# Reshaping an antibody against a phosphopantetheine-binding protein

The target, a phosphopantetheine-binding protein from the Bacillus cereus group: SSVAGVVEYEAPRNTVEEKLVSIWQDILDIENIGIQHNFFEIGGHSLKATTMVSRIHKELMVEIPLGQIFQAPTIKGIGEFINSTKESVYASIKKVKEQDYYPLSSAQRRLYILN

The starting antibody Fv: VH: EVQLVQSGAEVKKPGSSVKVSCKASGGSIRRLSINWVRQAPGQGLEWMGGIIPIYGKTNYAQKFQGRVTITADESTSTAYMELSSLRSEDTAVYFCARLDSRFGSALDIWGQGTMVTVSS VL: QSVLTQPPSASGTPGLRVTISCSGSSSLEPDFQVNWYQHLPGTAPKLLIHSNNKRPSGVPDRFSGSKSGTSASLAISGLQSEDEADYYCAARDYSLDATVFGGGTKLTVL

The predicted pose of the binder on its target:
Amino acid sequence: SSVAGVVEYEAPRNTVEEKLVSIWQDILDIENIGIQHNFFEIGGHSLKATTMVSRIHKELMVEIPLGQIFQAPTIKGIGEFINSTKESVYASIKKVKEQDYYPLSSAQRRLYILN
Amino acid sequence: EVQLVQSGAEVKKPGSSVKVSCKASGGSIRRLSINWVRQAPGQGLEWMGGIIPIYGKTNYAQKFQGRVTITADESTSTAYMELSSLRSEDTAVYFCARLDSRFGSALDIWGQGTMVTVSS
Amino acid sequence: QSVLTQPPSASGTPGLRVTISCSGSSSLEPDFQVNWYQHLPGTAPKLLIHSNNKRPSGVPDRFSGSKSGTSASLAISGLQSEDEADYYCAARDYSLDATVFGGGTKLTVL
Repeated sequence: SSVAGVVEYEAPRNTVEEKLVSIWQDILDIENIGIQHNFFEIGGHSLKATTMVSRIHKELMVEIPLGQIFQAPTIKGIGEFINSTKESVYASIKKVKEQDYYPLSSAQRRLYILN
Repeated sequence: EVQLVQSGAEVKKPGSSVKVSCKASGGSIRRLSINWVRQAPGQGLEWMGGIIPIYGKTNYAQKFQGRVTITADESTSTAYMELSSLRSEDTAVYFCARLDSRFGSALDIWGQGTMVTVSS
Repeated sequence: QSVLTQPPSASGTPGLRVTISCSGSSSLEPDFQVNWYQHLPGTAPKLLIHSNNKRPSGVPDRFSGSKSGTSASLAISGLQSEDEADYYCAARDYSLDATVFGGGTKLTVL
């Protein structure tokens, strides 16, 4: 193609990735960032990565260690970390609630927060 | 600030093609996501497709697949939408718009619209 | 196929509050983001609300958006005669990489 050598564009696949694109575009002042673009290759650096971690905590309610950004410096990688963190927290809460209800009542399974 | 200016109204015969232009002023279209939306008389807004020129990435609504071609010329900062095999139901106002992921992937800047009338 | 459903019409009294609903089909991601457009016939659509509840610069604060689950709402307080227009909700269908519009709501100010 006429764009040989350019990082292949991938559109955001879910709302978390879309919000990450928005955060990156604000920080980097670049439009239409793909989920496989490397933060440090398109103008990112350590100070901006710190800003990104702060924005993710504020807007997505997830605390990401700065080291995770360096290990997975793409929206795809960061988004997968965010989603796995949310799933782990949810599963832990659900497991505790199921134990609370099982010994008390089968009829109380409607308090079981599964949908 | 980017503004999108479209080509003028067109009258076309059934079976022909139309090519509508959308020129960005105040900036380059290179990294923009330029999308096309139409509205036929008495109908709602309908997304047709879009392009991100720097990547050469196009995507089309299934309804228009095979009839619509969206292209861009970075040197003139102009995007184009060509609709072939025109039918009377293709009579509509055609808009280009910028899709901006900073705004929840909303269409935040719109061209003024181009009326295309398909009649014998 | 992803669908956004709006009532075809709504009406309100000047100075009061009106709401316009928008419901997403199950094929959309549950936490999809809703955008709202105002469309006066003969003009280009105008972005009113993005990301469920955020106003772009220049949009009066009497316009507000909200979303709970797959149901979204546009509210207009202090209704004015110039608010008489068609209103569209929209969302991104990530699987198709496509924009989906609701059918539109014609708002009449009485």

Our site combined a helical face, carrying T15, E18, V21, S22, Q25 and D26, with loops around Y9, A11 to N14, I30 to G34, and H37. I'll call antibody residues heavy-chain or light-chain, numbered sequentially along each chain; all others belong to the target. None of these antibodies was made or tested, so every structure and outcome is a prediction.

## Trial 1: heavy-chain R31N + G104K

We began with heavy-chain R31, in CDR-H1, which lay against I30 and hydrogen-bonded to N32 and the backbone of E31. Heavy-chain G104, in CDR-H3, grazed E18.

Predicted binding was far weaker, and no reliable pose emerged. Asparagine may have lacked arginine's reach, or lysine may have crowded a spot suited to glycine.

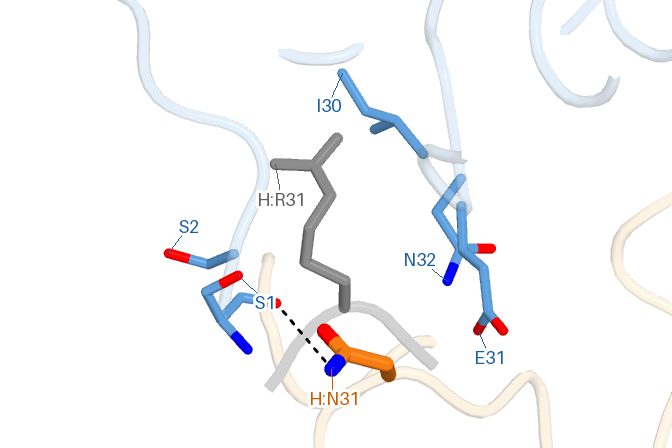
Heavy-chain R31N near I30, E31 and N32, with the old side chain gray, the new one orange and target residues blue. Throughout, dashed lines are the polar contacts of just the one model drawn; the text goes by what most predictions agree on, which may be fewer bonds.

## Trial 2: heavy-chain L32I + R102N

Heavy-chain L32, in CDR-H1, brushed E31 and N32, while heavy-chain R102, in CDR-H3, rested against Q25.

This pair ranked far worse than the start and could not be placed with confidence. Removing a positive charge near acidic D26 and E31 was a plausible cost, though isoleucine's branching could also have disturbed CDR-H1.

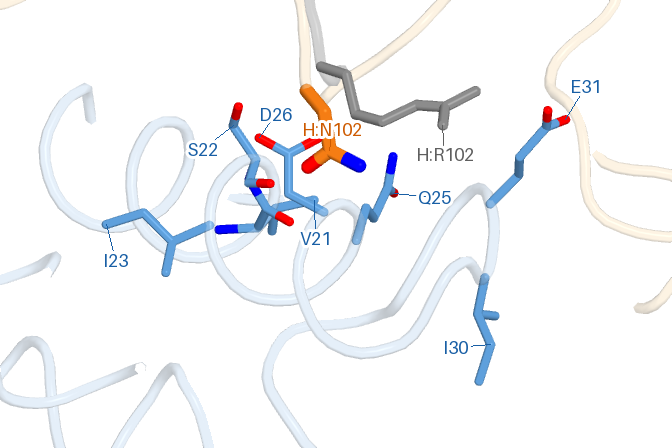
Heavy-chain R102N near Q25, D26 and E31, overlaid on the earlier pose.

## Trial 3: heavy-chain I52R + light-chain F32L

Over in CDR-H2, heavy-chain I52 nestled against Y9 and N32. Light-chain F32, in CDR-L1, only skimmed T15.

Predicted affinity was far lower, with the binding geometry unresolved. A long, charged arginine may have fitted poorly where a compact hydrophobe met the Y9 ring, but the light-chain change could have contributed.

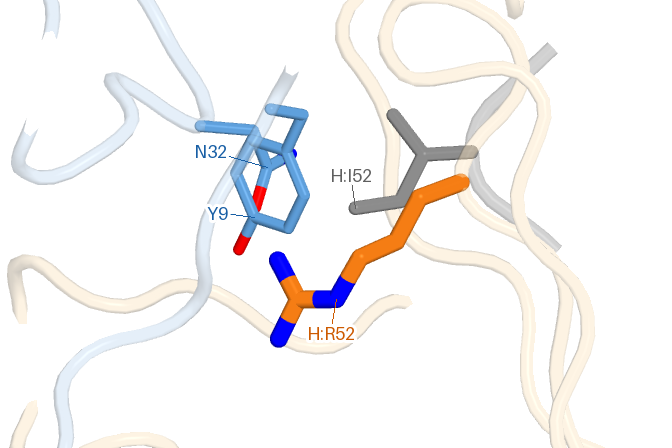
Heavy-chain I52R beside Y9 and N32, overlaid on the earlier pose.

## Trial 4: heavy-chain S33L + Y55G

Heavy-chain S33, in CDR-H1, lightly touched N32. Heavy-chain Y55, in CDR-H2, leaned on Y9 and H37 and hydrogen-bonded to the backbone of N32.

By the score, the variant was far inferior, and its placement was uncertain. Glycine offers neither ring nor hydroxyl, and leucine may have needed more room than serine left.

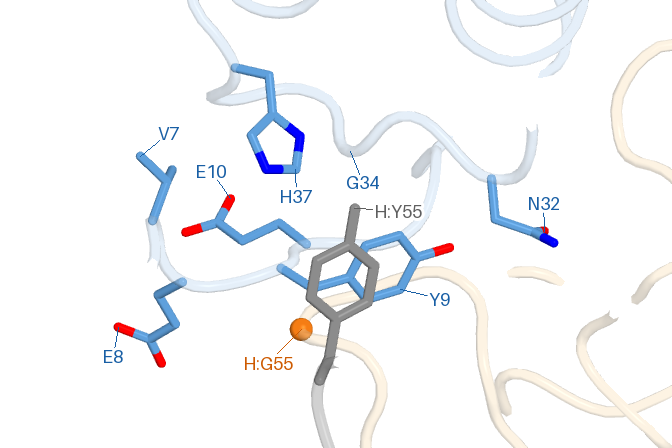
Heavy-chain Y55G near Y9, N32 and H37, overlaid on the earlier pose.

## Trial 5: heavy-chain G104E + S105Y

Both positions faced E18 from CDR-H3. Heavy-chain G104 just reached it, and heavy-chain S105 hydrogen-bonded to it through both backbone and side chain.

The result ranked far worse and gave no dependable pose. Glutamate might have repelled E18, but oppositely charged lysine had also appeared in a much weaker variant. Crowding would fit both cases, especially with a tyrosine added here.

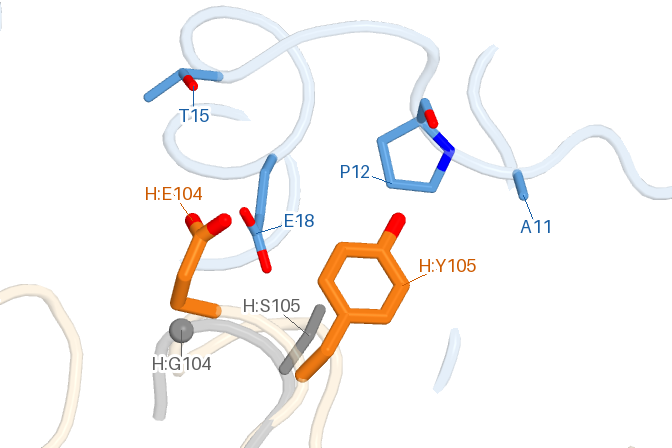
Heavy-chain G104E + S105Y near T15 and E18, overlaid on the earlier pose.

## Trial 6: heavy-chain R102Q + light-chain Y94K

Heavy-chain R102 again started against Q25. Light-chain Y94, in CDR-L3, covered R13, N14, T15 and E18, and hydrogen-bonded to E18.

Predicted binding was far weaker, without a trustworthy complex to inspect. Lysine could in principle pair with E18, but cannot supply a ring's broad surface. Losing the arginine's charge may also have mattered.

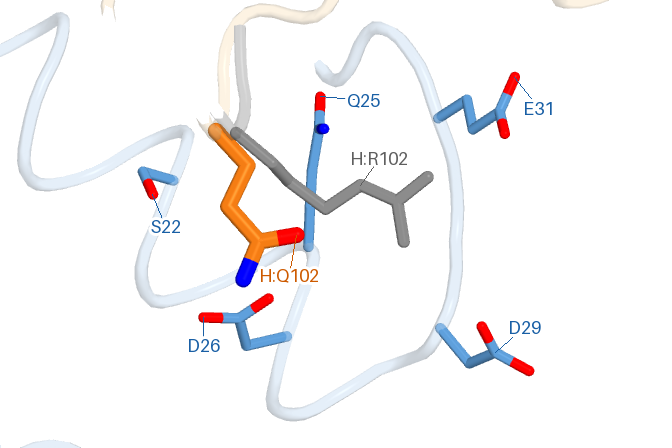
Heavy-chain R102Q near Q25, D26 and E31, overlaid on the earlier pose.

## Trial 7: heavy-chain Y55F + light-chain F32L

Heavy-chain Y55 met Y9 and H37 and bonded through its hydroxyl to the N32 backbone. Light-chain F32 had only its glancing contact with T15.

This variant was far inferior by the score, its pose again in doubt. The missing hydroxyl was a tempting explanation, but light-chain F32L had also featured in trial 3, so either change could have been responsible.

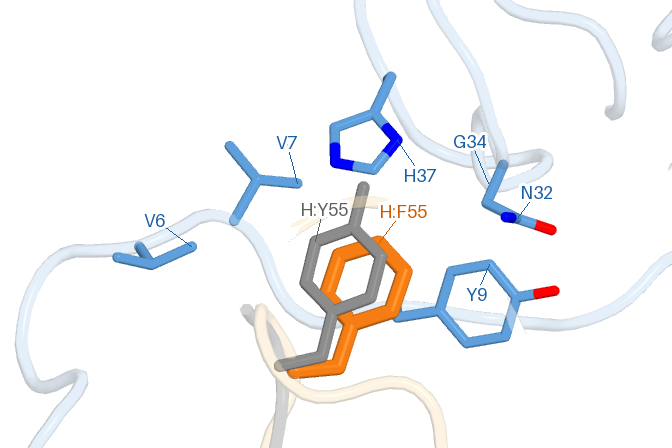
Heavy-chain Y55F near Y9, N32 and H37, overlaid on the earlier pose.

## Trial 8: heavy-chain S101I + light-chain Y94F

Heavy-chain S101, in CDR-H3, hydrogen-bonded to Q25. Light-chain Y94 spanned R13 to T15 and offered its hydroxyl to E18.

Predicted affinity was higher, and we carried both changes forward as the best design so far. Heavy-chain I101 now contacted P12, E18 and V21, while light-chain F94 kept the ring's footprint and added P12. Both old hydrogen bonds disappeared, as did the heavy-chain S105 backbone bond to E18. Covering nonpolar P12 and V21 probably outweighed those losses.

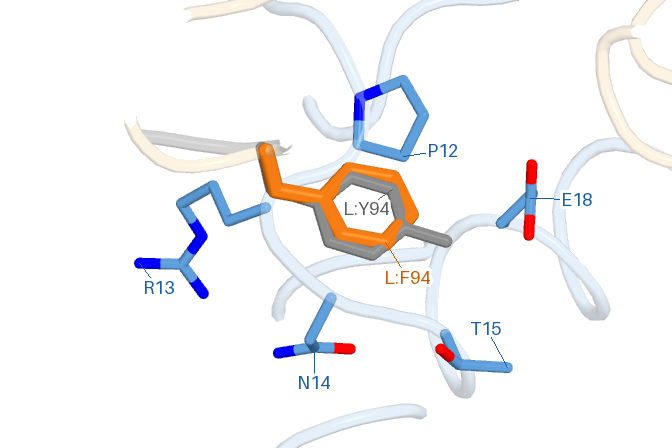
Light-chain Y94F against P12, R13, N14, T15 and E18.

## Trial 9: heavy-chain L32V + Y55I

In the updated design, heavy-chain L32 still brushed E31 and N32, and heavy-chain Y55 still engaged Y9, H37 and the N32 backbone.

The pair ranked far worse than the best design so far and found no convincing placement. Glycine, phenylalanine and isoleucine all lack tyrosine's hydroxyl, which suggested that its hydrogen bond mattered, although each came with another change.

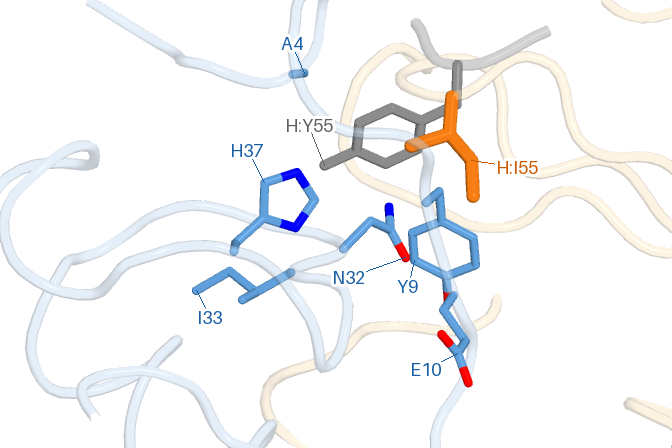
Heavy-chain Y55I near Y9, N32 and H37, overlaid on the earlier pose.

## Trial 10: heavy-chain D100E + light-chain Q33R

By now heavy-chain D100, in CDR-H3, had no persistent target contact. Light-chain Q33, in CDR-L1, hydrogen-bonded to E18 and lay against K19.

Predicted binding was far stronger, making this the best design so far, with both changes kept. Light-chain R33 formed a salt bridge with E18, the likeliest source of the gain. Heavy-chain E100 sat near like-charged E31, hardly an obvious benefit.

The neighbors adjusted too. Light-chain D31 took over contacts with N14 and the T15 backbone from light-chain E29, and heavy-chain I101 let go of E18.

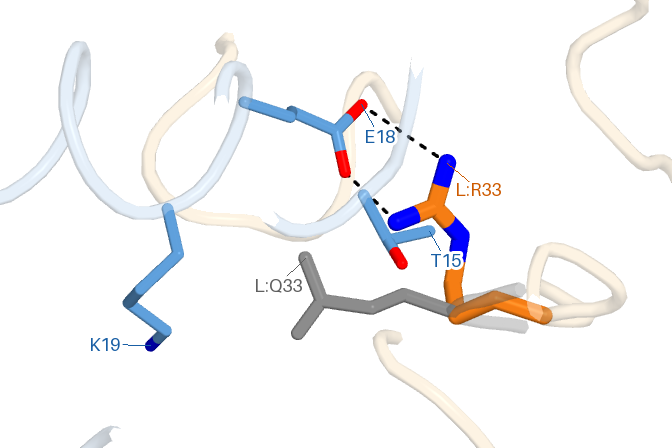
Light-chain Q33R near T15, E18 and K19.

## Trial 11: heavy-chain E100S + R102Y

Heavy-chain E100 lay close to E31. Heavy-chain R102 now rested on S22 and formed salt bridges with D26 and E31.

Predicted affinity was far lower than for the best design so far. Heavy-chain S100 made no lasting contact, heavy-chain Y102 merely leaned on D26, and heavy-chain I101 regained E18. Losing the salt bridges probably cost more than relieving the repulsion returned, consistent with the earlier neutral replacements for this arginine.

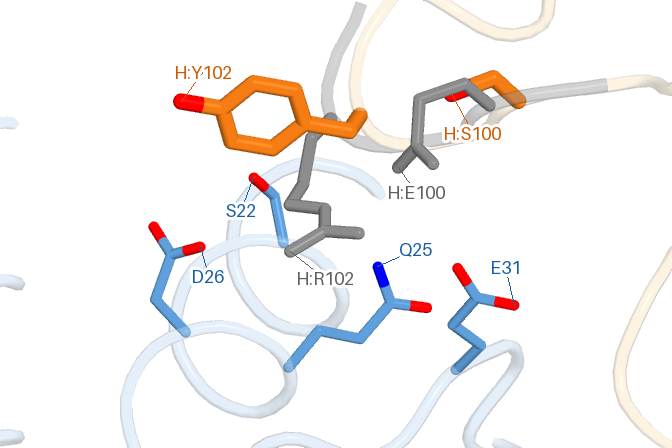
Heavy-chain E100S + R102Y near S22, Q25, D26 and E31.

## Trial 12: heavy-chain I29S + I52L

Heavy-chain I29, in CDR-H1, had no regular contact with the target, whereas heavy-chain I52 sat against Y9 and N32.

By the score, this was far inferior. The antibody shifted, and heavy-chain L52 held Y9 but not N32. Heavy-chain R31 lost I30 and its bond to the E31 backbone, and heavy-chain Y55 lost H37, though heavy-chain S105 recovered its backbone bond to E18.

Isoleucine's exact shape may have mattered at position 52. Alternatively, heavy-chain S29, still making no steady contact, may have left CDR-H1 poorly supported.

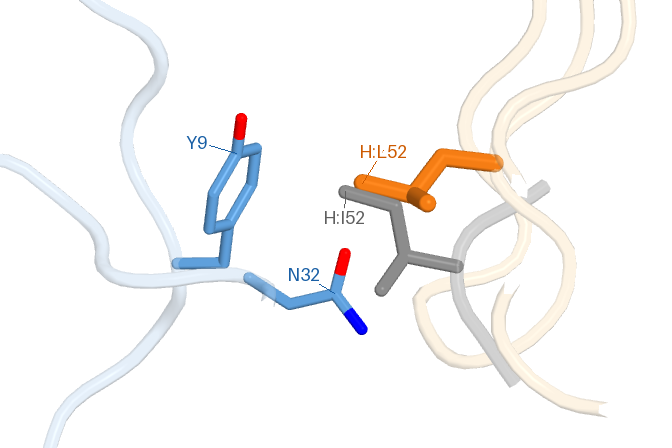
Heavy-chain I52L beside Y9 and N32.

## Trial 13: heavy-chain S105L + light-chain R33G

These residues shared a partner, E18. Heavy-chain S105 hydrogen-bonded to it, and light-chain R33 paired with its charge.

Predicted binding was far weaker, and the pose became unreliable. Neither leucine nor glycine has a polar side chain, so the carboxylate was probably left unsatisfied.

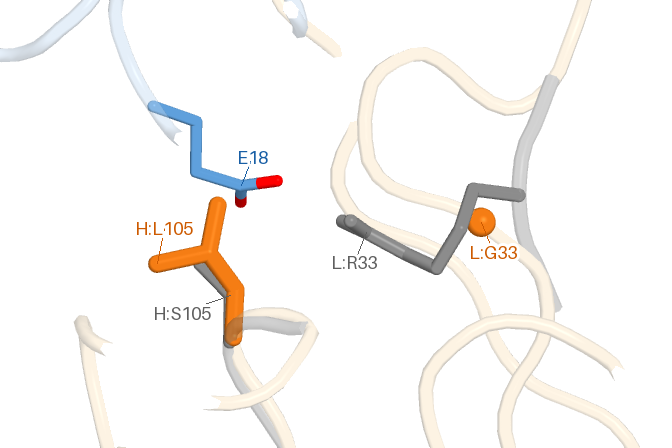
Heavy-chain S105L + light-chain R33G around E18, overlaid on the earlier pose.

## Trial 14: heavy-chain L32R + I52Q

Heavy-chain L32 just grazed N32, and heavy-chain I52 fitted against Y9 and N32.

The variant ranked far worse than the best design so far. Heavy-chain R32 did form a salt bridge with E31, and light-chain E29 regained N14 and T15. But heavy-chain Q52 only skimmed Y9 and A11, and heavy-chain R31 lost its hold on I30, E31 and N32. The new bridge apparently could not repay those losses.

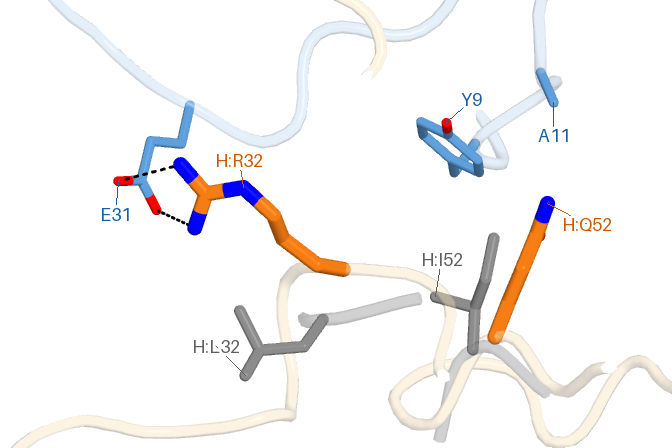
Heavy-chain L32R + I52Q near Y9, A11 and E31, with the old antibody overlaid on the new pose.

## What the target wants

The best design overall came from trial 10 and carried heavy-chain D100E + S101I and light-chain Q33R + Y94F. It ranked far better than the start, with a confidently predicted interface.

Its sequence: VH: EVQLVQSGAEVKKPGSSVKVSCKASGGSIRRLSINWVRQAPGQGLEWMGGIIPIYGKTNYAQKFQGRVTITADESTSTAYMELSSLRSEDTAVYFCARLEIRFGSALDIWGQGTMVTVSS VL: QSVLTQPPSASGTPGLRVTISCSGSSSLEPDFRVNWYQHLPGTAPKLLIHSNNKRPSGVPDRFSGSKSGTSASLAISGLQSEDEADYYCAARDFSLDATVFGGGTKLTVL

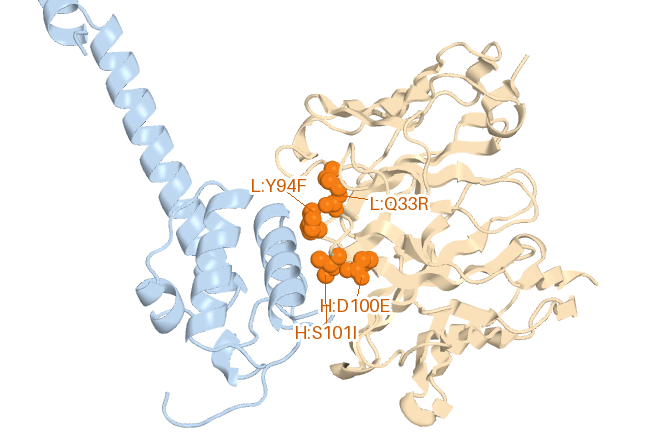
The final complex, with the target pale blue, the antibody pale orange and side chains differing from the start as orange spheres.

Because changes came in pairs, each position's role remains an inference. The predictions favor positive charge facing the acidic residues: light-chain R33 at E18, helped by a small hydrogen-bonding heavy-chain S105, and heavy-chain R102 at D26 and E31. They favor a hydrophobe at heavy-chain 101 against V21, and an aromatic ring at light-chain 94 across R13 to T15, where the hydroxyl appeared dispensable and light-chain D31 added hydrogen bonds to T15.

On the loops, they favor keeping heavy-chain R31 along I30 to N32, branched heavy-chain I52 against Y9 and N32, and heavy-chain Y55 with both ring and hydroxyl. They argue against bulk at heavy-chain 104 and 105, neutral residues at heavy-chain 102, and buying a new salt bridge at the expense of those loop contacts.